The starting design, an antibody Fv, sat with its heavy chain (HC) against helices of the toxin Doc from Peptoniphilaceae and its light chain (LC) beside an adjoining loop. All structures and outcomes described here were predicted by computation, and none was measured.

Target: MISLTKRQVIMLHKSLIEQFGGERGVRDENLLDLSLNSPFQTFGGKDLYKGNINKIVHLGFSLIKNHPFIDGNKRIGTHVMLVLLEINGYSLKYCQKELIEIIMSVSASEKTEKDLLEWTRNHIL

Starting design: VH: QVQLVQSGAEVKKPGASVKVSCKAFGYTDINVYIHWVRQAPGQGLEWVGWIYEIIGLTRYAQKFQGRVTMTRDTSISTAYMELSRLRSDDTAVYYCARQDHIGLIIEVSWGQGTMVTVSS VL: DIQMTQSPSSVSASVGDRVTIACQASQYISRNLNWYQQRPGKAPQLLIYKASILASGVPSRFSGSGSGTDFTLTINSLQPEDFATYYCQQANGQGSTFGGGTKLEIK

Here is the predicted structure of the unmutated complex.
Amino acid sequence: MISLTKRQVIMLHKSLIEQFGGERGVRDENLLDLSLNSPFQTFGGKDLYKGNINKIVHLGFSLIKNHPFIDGNKRIGTHVMLVLLEINGYSLKYCQKELIEIIMSVSASEKTEKDLLEWTRNHIL
Amino acid sequence: QVQLVQSGAEVKKPGASVKVSCKAFGYTDINVYIHWVRQAPGQGLEWVGWIYEIIGLTRYAQKFQGRVTMTRDTSISTAYMELSRLRSDDTAVYYCARQDHIGLIIEVSWGQGTMVTVSS
Amino acid sequence: DIQMTQSPSSVSASVGDRVTIACQASQYISRNLNWYQQRPGKAPQLLIYKASILASGVPSRFSGSGSGTDFTLTINSLQPEDFATYYCQQANGQGSTFGGGTKLEIK
Repeated sequence: MISLTKRQVIMLHKSLIEQFGGERGVRDENLLDLSLNSPFQTFGGKDLYKGNINKIVHLGFSLIKNHPFIDGNKRIGTHVMLVLLEINGYSLKYCQKELIEIIMSVSASEKTEKDLLEWTRNHIL
Repeated sequence: QVQLVQSGAEVKKPGASVKVSCKAFGYTDINVYIHWVRQAPGQGLEWVGWIYEIIGLTRYAQKFQGRVTMTRDTSISTAYMELSRLRSDDTAVYYCARQDHIGLIIEVSWGQGTMVTVSS
Repeated sequence: DIQMTQSPSSVSASVGDRVTIACQASQYISRNLNWYQQRPGKAPQLLIYKASILASGVPSRFSGSGSGTDFTLTINSLQPEDFATYYCQQANGQGSTFGGGTKLEIK
């Protein structure tokens, strides 16, 4: 799986803040590390999140929910998920309204990681 | 707002390599794709590849795999395309095109093109 | 790589006419199709992305439609400045392919 380093995620977050506004910076370095590393965790030598789509969705969900940045956690989590899907060869079909609805529901804890995963799989070509 | 300026025309012999540069002015964002697209005289557009500037990830058209290398230097806002083992049918204008990766909105800016002539 | 077949290769039309240009992908690409205009001696310019969304500054007489494998660019009320070559492009995170182009000539 092609993925992003911590430095690259921080650079993307800075880019999004500069473009859309908000306060810059990492709020909790440990939560950022947790969010970035958890998709690749193993148990008994086997992946907890099997397959690229599962890992990517977990990363996006973790960034949204763990709030590792001062601001823009929904934006960076969403953007990282969409970029990683694209560069790993997955094309999504959705409109902006659908995307906003699922992300806001996840952020508000009205939808789960499983719901985000199903949404993602149903919008892959 | 963003302007792309490419390096000047090149004349090369078969078997040589060429490296074309594409410098961006009026922006600081590196969350972009830089595409390279060529056009032989009197012919259509042919996609060569892209580089995602922030991470340096590249994708090349199958036809160019093994002969093309795309790089960038983000400190000077410049992307590069190097094409090796040149042959006469590589004679073309080579364009860079900057695709903004801003949410769902796509904007594309083009360089002026660089003529590469391969002749014996 | 995905093959893109564009038709017709050229068309002649008068100012005020409606022109349609077709593009067919060799496999399902959903709505991941762009349209470009290239005027003689100029770099291409993006007209339409995601099959039907007009790029910034593009006149409303341009429209795109289609999904899957079959796509259409329509120019309503053709203007003299629309004399150009038009290209479709499929694009995804793995790469891109252009169609062969359609040269639009004004009578």

With each chain numbered sequentially, the first two HC binding loops covered target Leu12, His79 and Val83, the third reached Glu86 and Tyr94, and the LC met Ile87 and Gly89. Each design was compared with its parent, the best so far.

The first design put tyrosine in place of both HC Arg59 and LC Gly93, which grazed target Ile87, and asparagine in place of HC His101, which hydrogen-bonded to target Glu86. The modelled interface deteriorated sharply, leaving no reliable pose. A ring may not have fitted where glycine had been, though any of the changes could have been responsible.

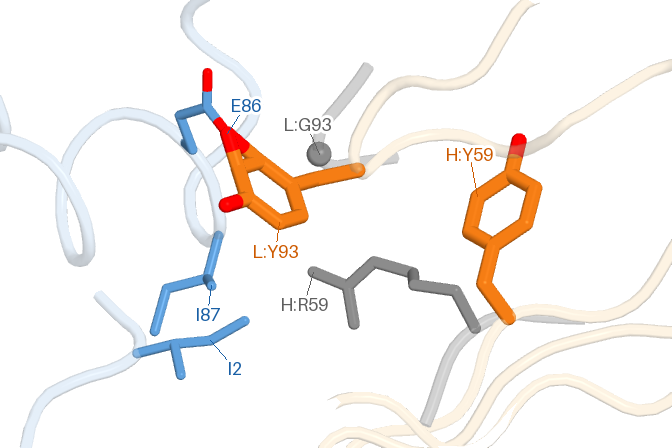
Tyrosines in place of LC Gly93 and HC Arg59 near target Ile2, Glu86 and Ile87, with old side chains gray, new ones orange and target residues blue. In every panel, a dashed line is a polar contact in that particular model; some don't hold up in repeat predictions, and the text doesn't count them.

Next came threonine in place of HC Ile54, which lay against target Leu12, and leucine in place of LC Gln94, which hydrogen-bonded to the target's Ile87 backbone. The modelled interface improved greatly, and this became the parent. Threonine kept the Leu12 contact, leucine covered target Asn88 and Gly89, and LC Gly93 gained a backbone hydrogen bond with target Glu86. Leucine may have seated that LC loop better.

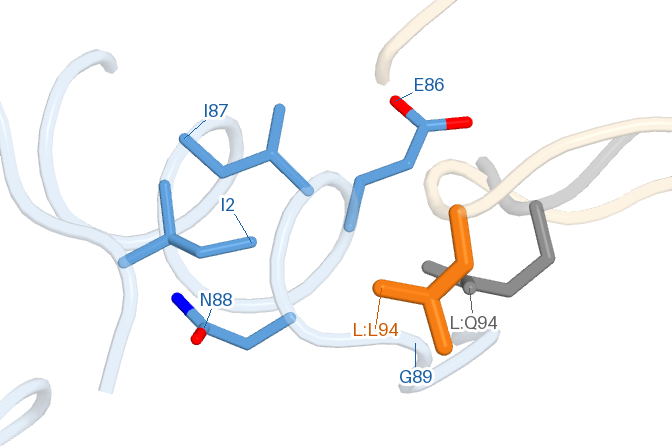
Leucine in place of LC Gln94, beside target Ile87, Asn88 and Gly89.

Tryptophan went in place of LC Ser30, which hydrogen-bonded to the backbone of target Leu125, and valine in place of LC Lys50, which leaned on that leucine. A large deterioration followed. Valine held its contact but tryptophan only brushed Leu125, so its bulk apparently did not repay the lost bond.

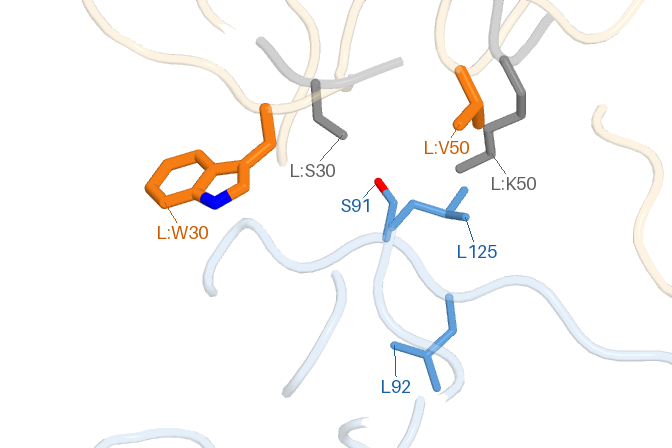
Valine in place of LC Lys50 and tryptophan in place of LC Ser30, near target Ser91, Leu92 and Leu125.

The next design had isoleucine in place of HC Leu57, which grazed target Gln8 and Ile87, with glycine in place of LC Arg31 and aspartate in place of LC Ser52, neither previously in steady contact. The modelled interface improved, and all three were kept. Aspartate formed a salt bridge with target Lys93, against which LC Ile53 now also rested. That charge pairing seemed the likeliest contributor, since the other new residues touched only lightly.

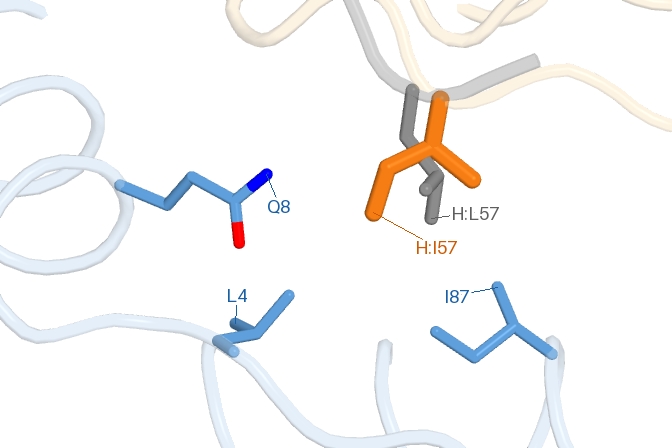
Isoleucine in place of HC Leu57, near target Leu4, Gln8 and Ile87.

Alanine then went in place of LC Gly31, which skimmed target Leu125, and isoleucine in place of both LC Asp52, the partner of Lys93, and LC Leu94, over Asn88 and Gly89. The modelled interface deteriorated. Ile94 preserved its packing, but the other two had no steady contact, pointing to the lost salt bridge.

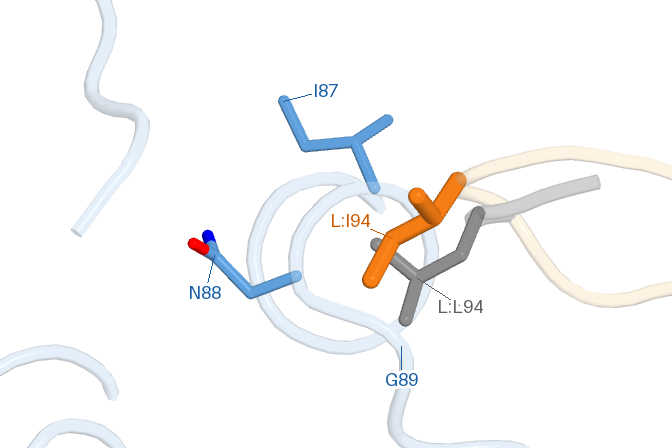
Isoleucine in place of LC Leu94, beside target Ile87, Asn88 and Gly89.

Another design put valine in place of HC Arg59, by now hydrogen-bonded to the target's Ile87 backbone, and serine in place of LC Leu94, which covered the next two target residues. It fared far worse than the parent. Valine lost touch and serine barely reached, suggesting both were too short.

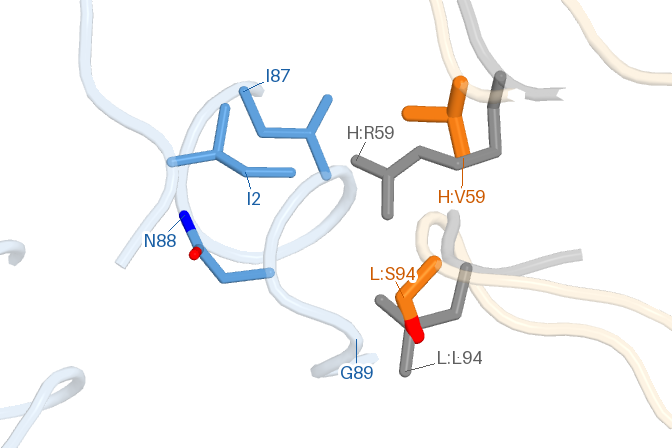
Serine in place of LC Leu94 and valine in place of HC Arg59, near target Ile2, Ile87, Asn88 and Gly89.

Glycine in place of HC Asp29, which lightly touched target Gln19, was tried alone. It improved the modelled interface and was carried forward. Glycine touched no more than aspartate had, but neighbouring HC Ile30 gained target Phe20, perhaps because a more flexible backbone let it settle there.

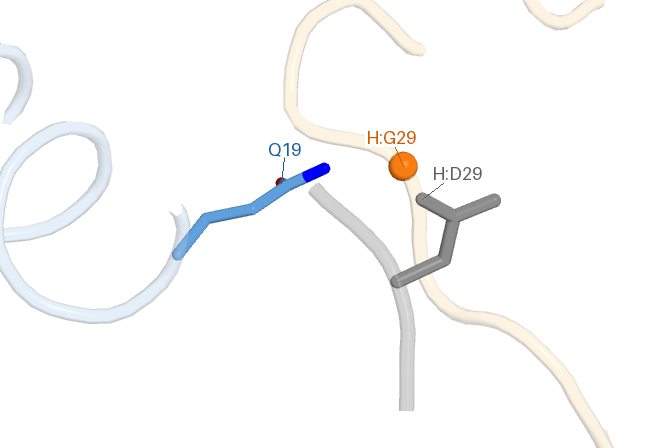
Glycine in place of HC Asp29 near target Gln19, with the old binder laid onto the new pose.

Then came asparagine in place of HC Ile57, loosely against target Leu4, Gln8 and Ile87; lysine in place of HC Leu104, on target Lys93 and Tyr94; and tryptophan in place of LC Gly93, whose backbone bonded to target Glu86. The deterioration was severe, and the binder could not be placed with confidence. Crowding at Gly93 was again plausible, as was repulsion between the lysines.

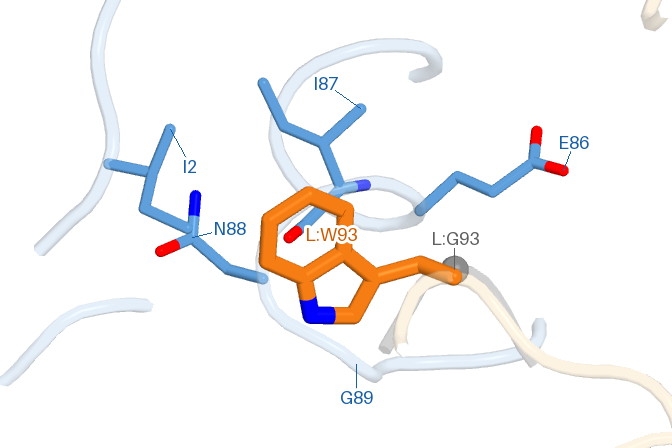
Tryptophan in place of LC Gly93, near target Ile2 and Glu86 through Gly89.

Tyrosine went in place of both HC Ile55, nestled against target Gln8, Met11 and Leu12, and HC Arg59, bonded to Ile87, with glutamine in place of the salt-bridging LC Asp52. The modelled interface deteriorated badly, with no dependable pose to inspect. Added bulk and lost charges could both have mattered.

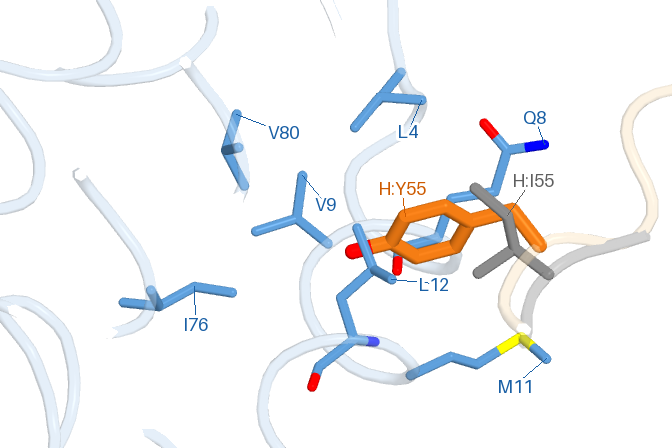
Tyrosine in place of HC Ile55, laid onto the parent's pose near target Leu4, Gln8, Met11 and Leu12.

The following design combined phenylalanine in place of HC Arg59 with leucine in place of LC Asn32, residues that hydrogen-bonded to target Ile87 and Ser91 respectively. It fell far below the parent. Phenylalanine found no steady partner, leucine merely rested on Ser91, and LC Gly93 lost its bond to the Glu86 backbone. Nonpolar side chains apparently could not stand in for these polar links.

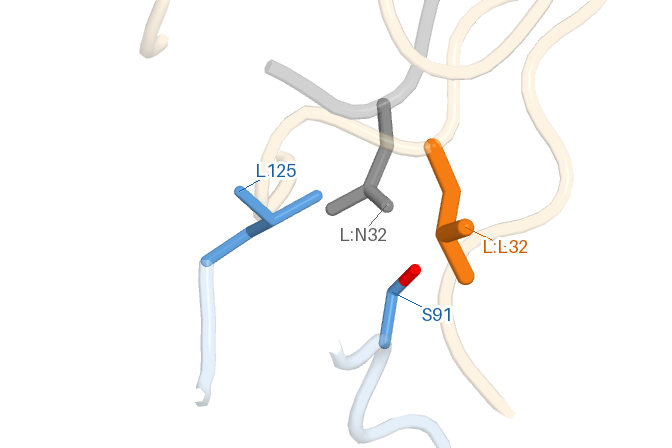
Leucine in place of LC Asn32, beside target Ser91 and Leu125.

Glutamine in place of HC Ile57 and valine in place of LC Gly31 altered two light contacts, near target Leu4 and Leu125 respectively. The modelled interface deteriorated greatly, and no trustworthy pose emerged. The parent's sparse contacts there did not explain so large an effect.

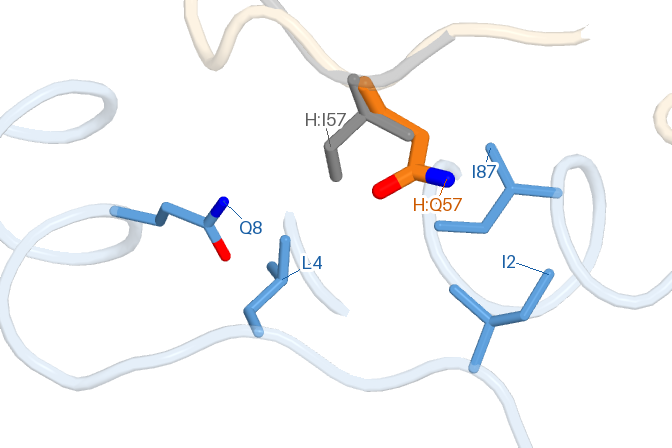
Glutamine in place of HC Ile57, near target Ile2, Leu4, Gln8 and Ile87.

Next were tryptophan in place of HC Tyr33, on target Ile87; phenylalanine in place of LC Ile53, on target Lys93; and glutamate in place of LC Leu94, on target Asn88 and Gly89. The result was a steep deterioration. Both LC positions kept their partners, while tryptophan lay on target Glu86 and HC Ile30 lost Phe20. Burying glutamate's charge may have been costly, but the contacts left this unsettled.

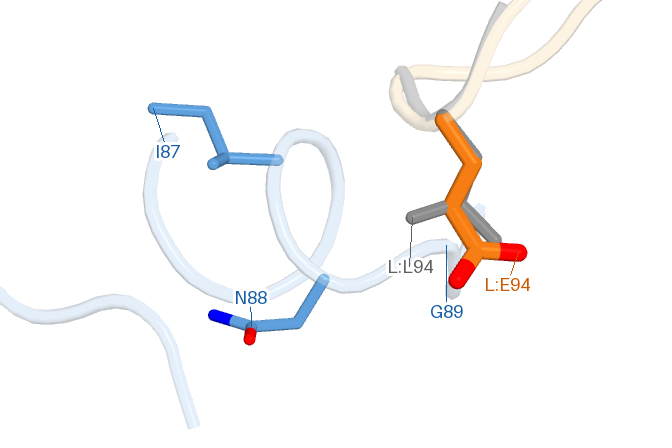
Glutamate in place of LC Leu94, beside target Ile87, Asn88 and Gly89.

Leucine went in place of HC Ile55, against target Gln8, Met11 and Leu12, and glycine in place of LC Ser30, bonded to target Leu125. The modelled interface improved, giving a new parent. Leucine kept those contacts and added target Leu4, while glycine gave up the hydrogen bond. Leucine's different branching probably suited this largely nonpolar patch.

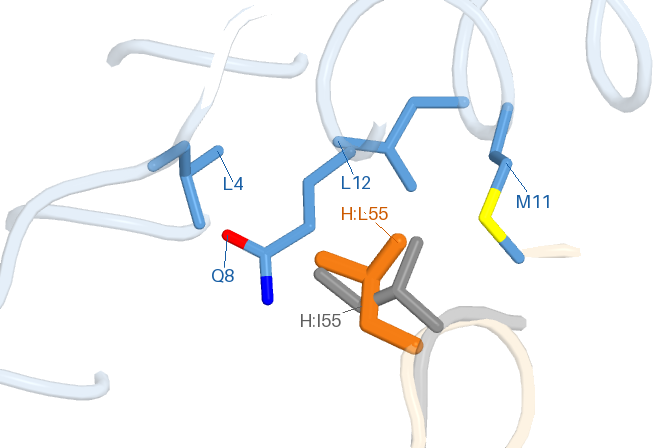
Leucine in place of HC Ile55, among target Leu4, Gln8, Met11 and Leu12.

Isoleucine in place of HC Leu104, then resting on target Lys93, was paired with proline in place of LC Gly31, at the edge of target Leu125. Here the modelled interface deteriorated heavily. Isoleucine met target Tyr94 and proline pressed on Leu125, but LC Asn32 and Lys50 lost that leucine, and Lys50 its bond to the target's Leu92 backbone. Rigid proline may have displaced its neighbours.

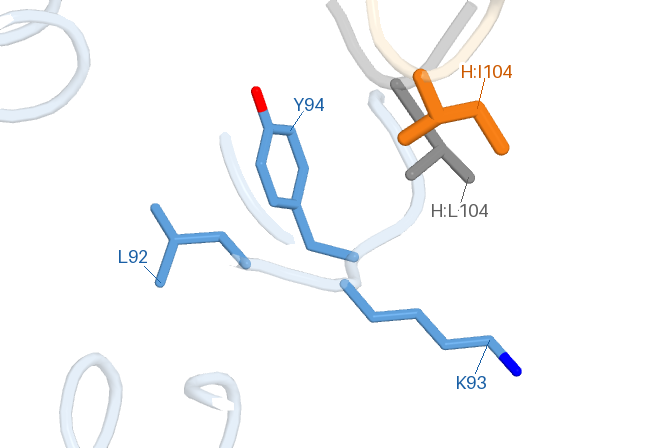
Isoleucine in place of HC Leu104, near target Leu92, Lys93 and Tyr94.

Valine then went in place of HC Thr54, on target Leu12, and leucine in place of HC His101, on target Glu86. The modelled interface deteriorated. Leucine spread over target Val83, Glu86 and Ile87, yet valine made only glancing contact, and HC Arg59 and LC Gly93 each lost a hydrogen bond. Extra nonpolar packing seemingly did not cover those losses.

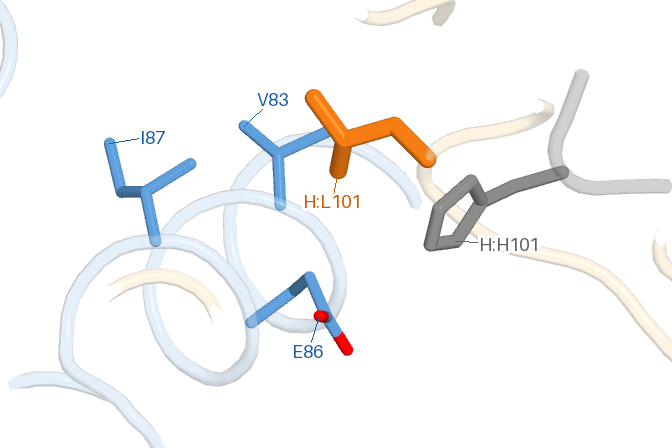
Leucine in place of HC His101 near target Val83, Glu86 and Ile87, with the old binder laid onto the new pose.

Another design had asparagine in place of HC Ile30, which lay across target Ser15, Leu16, Gln19 and Phe20, and glutamine in place of LC Asn92, on target Gly89. The deterioration was large. Asparagine hydrogen-bonded to Ser15 and Gln19 but surrendered the hydrophobic packing, glutamine scarcely reached Gly89, and the bonds from HC Arg59 and LC Gly93 disappeared. Either site could have driven the decline.

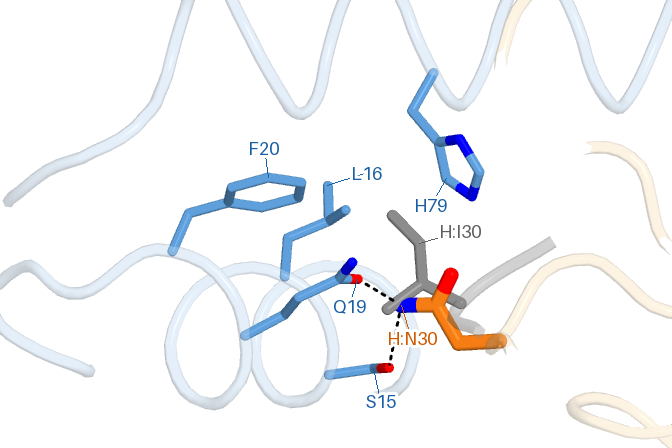
Asparagine in place of HC Ile30, near target Ser15, Leu16, Gln19 and Phe20.

Then came glutamate in place of HC Thr54, on target Leu12; proline in place of HC Leu104, on target Lys93; and serine back in place of LC Gly30, which grazed target Leu125. The modelled interface improved, and the changes were kept. Glutamate retained Leu12 and hydrogen-bonded to target Ser15, serine rested on Leu125, and proline met target Tyr94 and Gln96. HC Gly103 gained a backbone bond to Tyr94, perhaps because proline shaped the loop, though no change was isolated.

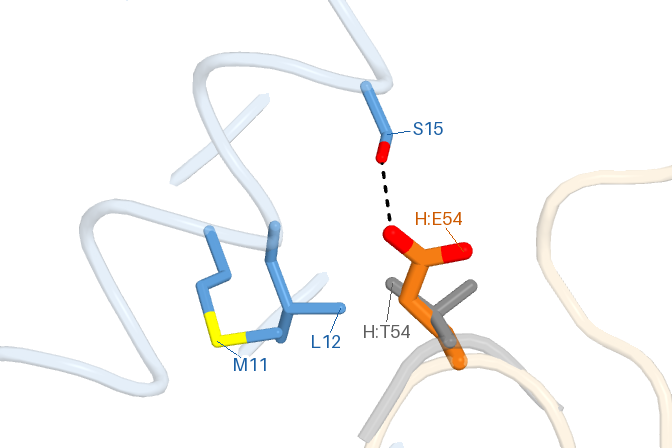
Glutamate in place of HC Thr54, beside target Met11, Leu12 and Ser15.

That design was the best overall, with a confidently modelled interface far improved over the start: VH: QVQLVQSGAEVKKPGASVKVSCKAFGYTGINVYIHWVRQAPGQGLEWVGWIYEELGITRYAQKFQGRVTMTRDTSISTAYMELSRLRSDDTAVYYCARQDHIGPIIEVSWGQGTMVTVSS VL: DIQMTQSPSSVSASVGDRVTIACQASQYISGNLNWYQQRPGKAPQLLIYKADILASGVPSRFSGSGSGTDFTLTINSLQPEDFATYYCQQANGLGSTFGGGTKLEIK

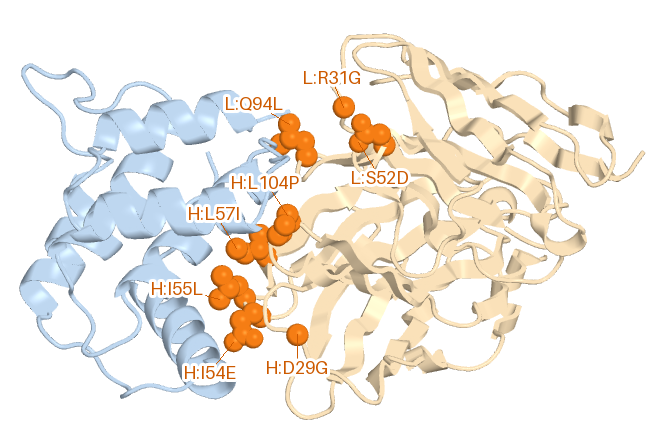
The final complex, with the target pale blue, the binder pale orange and side chains differing from the start as orange spheres.

Although most changes were judged only in combination, the predictions favored aliphatic side chains against the target's Leu4 to Phe20 stretch: isoleucine at HC 30, leucine at HC 55 and, more peripherally, isoleucine at HC 57. At HC 54 they preferred a polar residue still able to lie against Leu12. Target Glu86 through Gly89 was best served by hydrogen bonds from HC Arg59 and the LC Gly93 backbone, flanked by HC Tyr33, HC His101 and LC Leu94. Further along, they favored aspartate at LC 52 opposite Lys93, proline at HC 104 against Tyr94, and LC Lys50 and Asn32 around Leu125. They argued against replacing HC Arg59, putting bulky residues at LC 30, 31 or 93, and making HC 30 or LC 94 polar.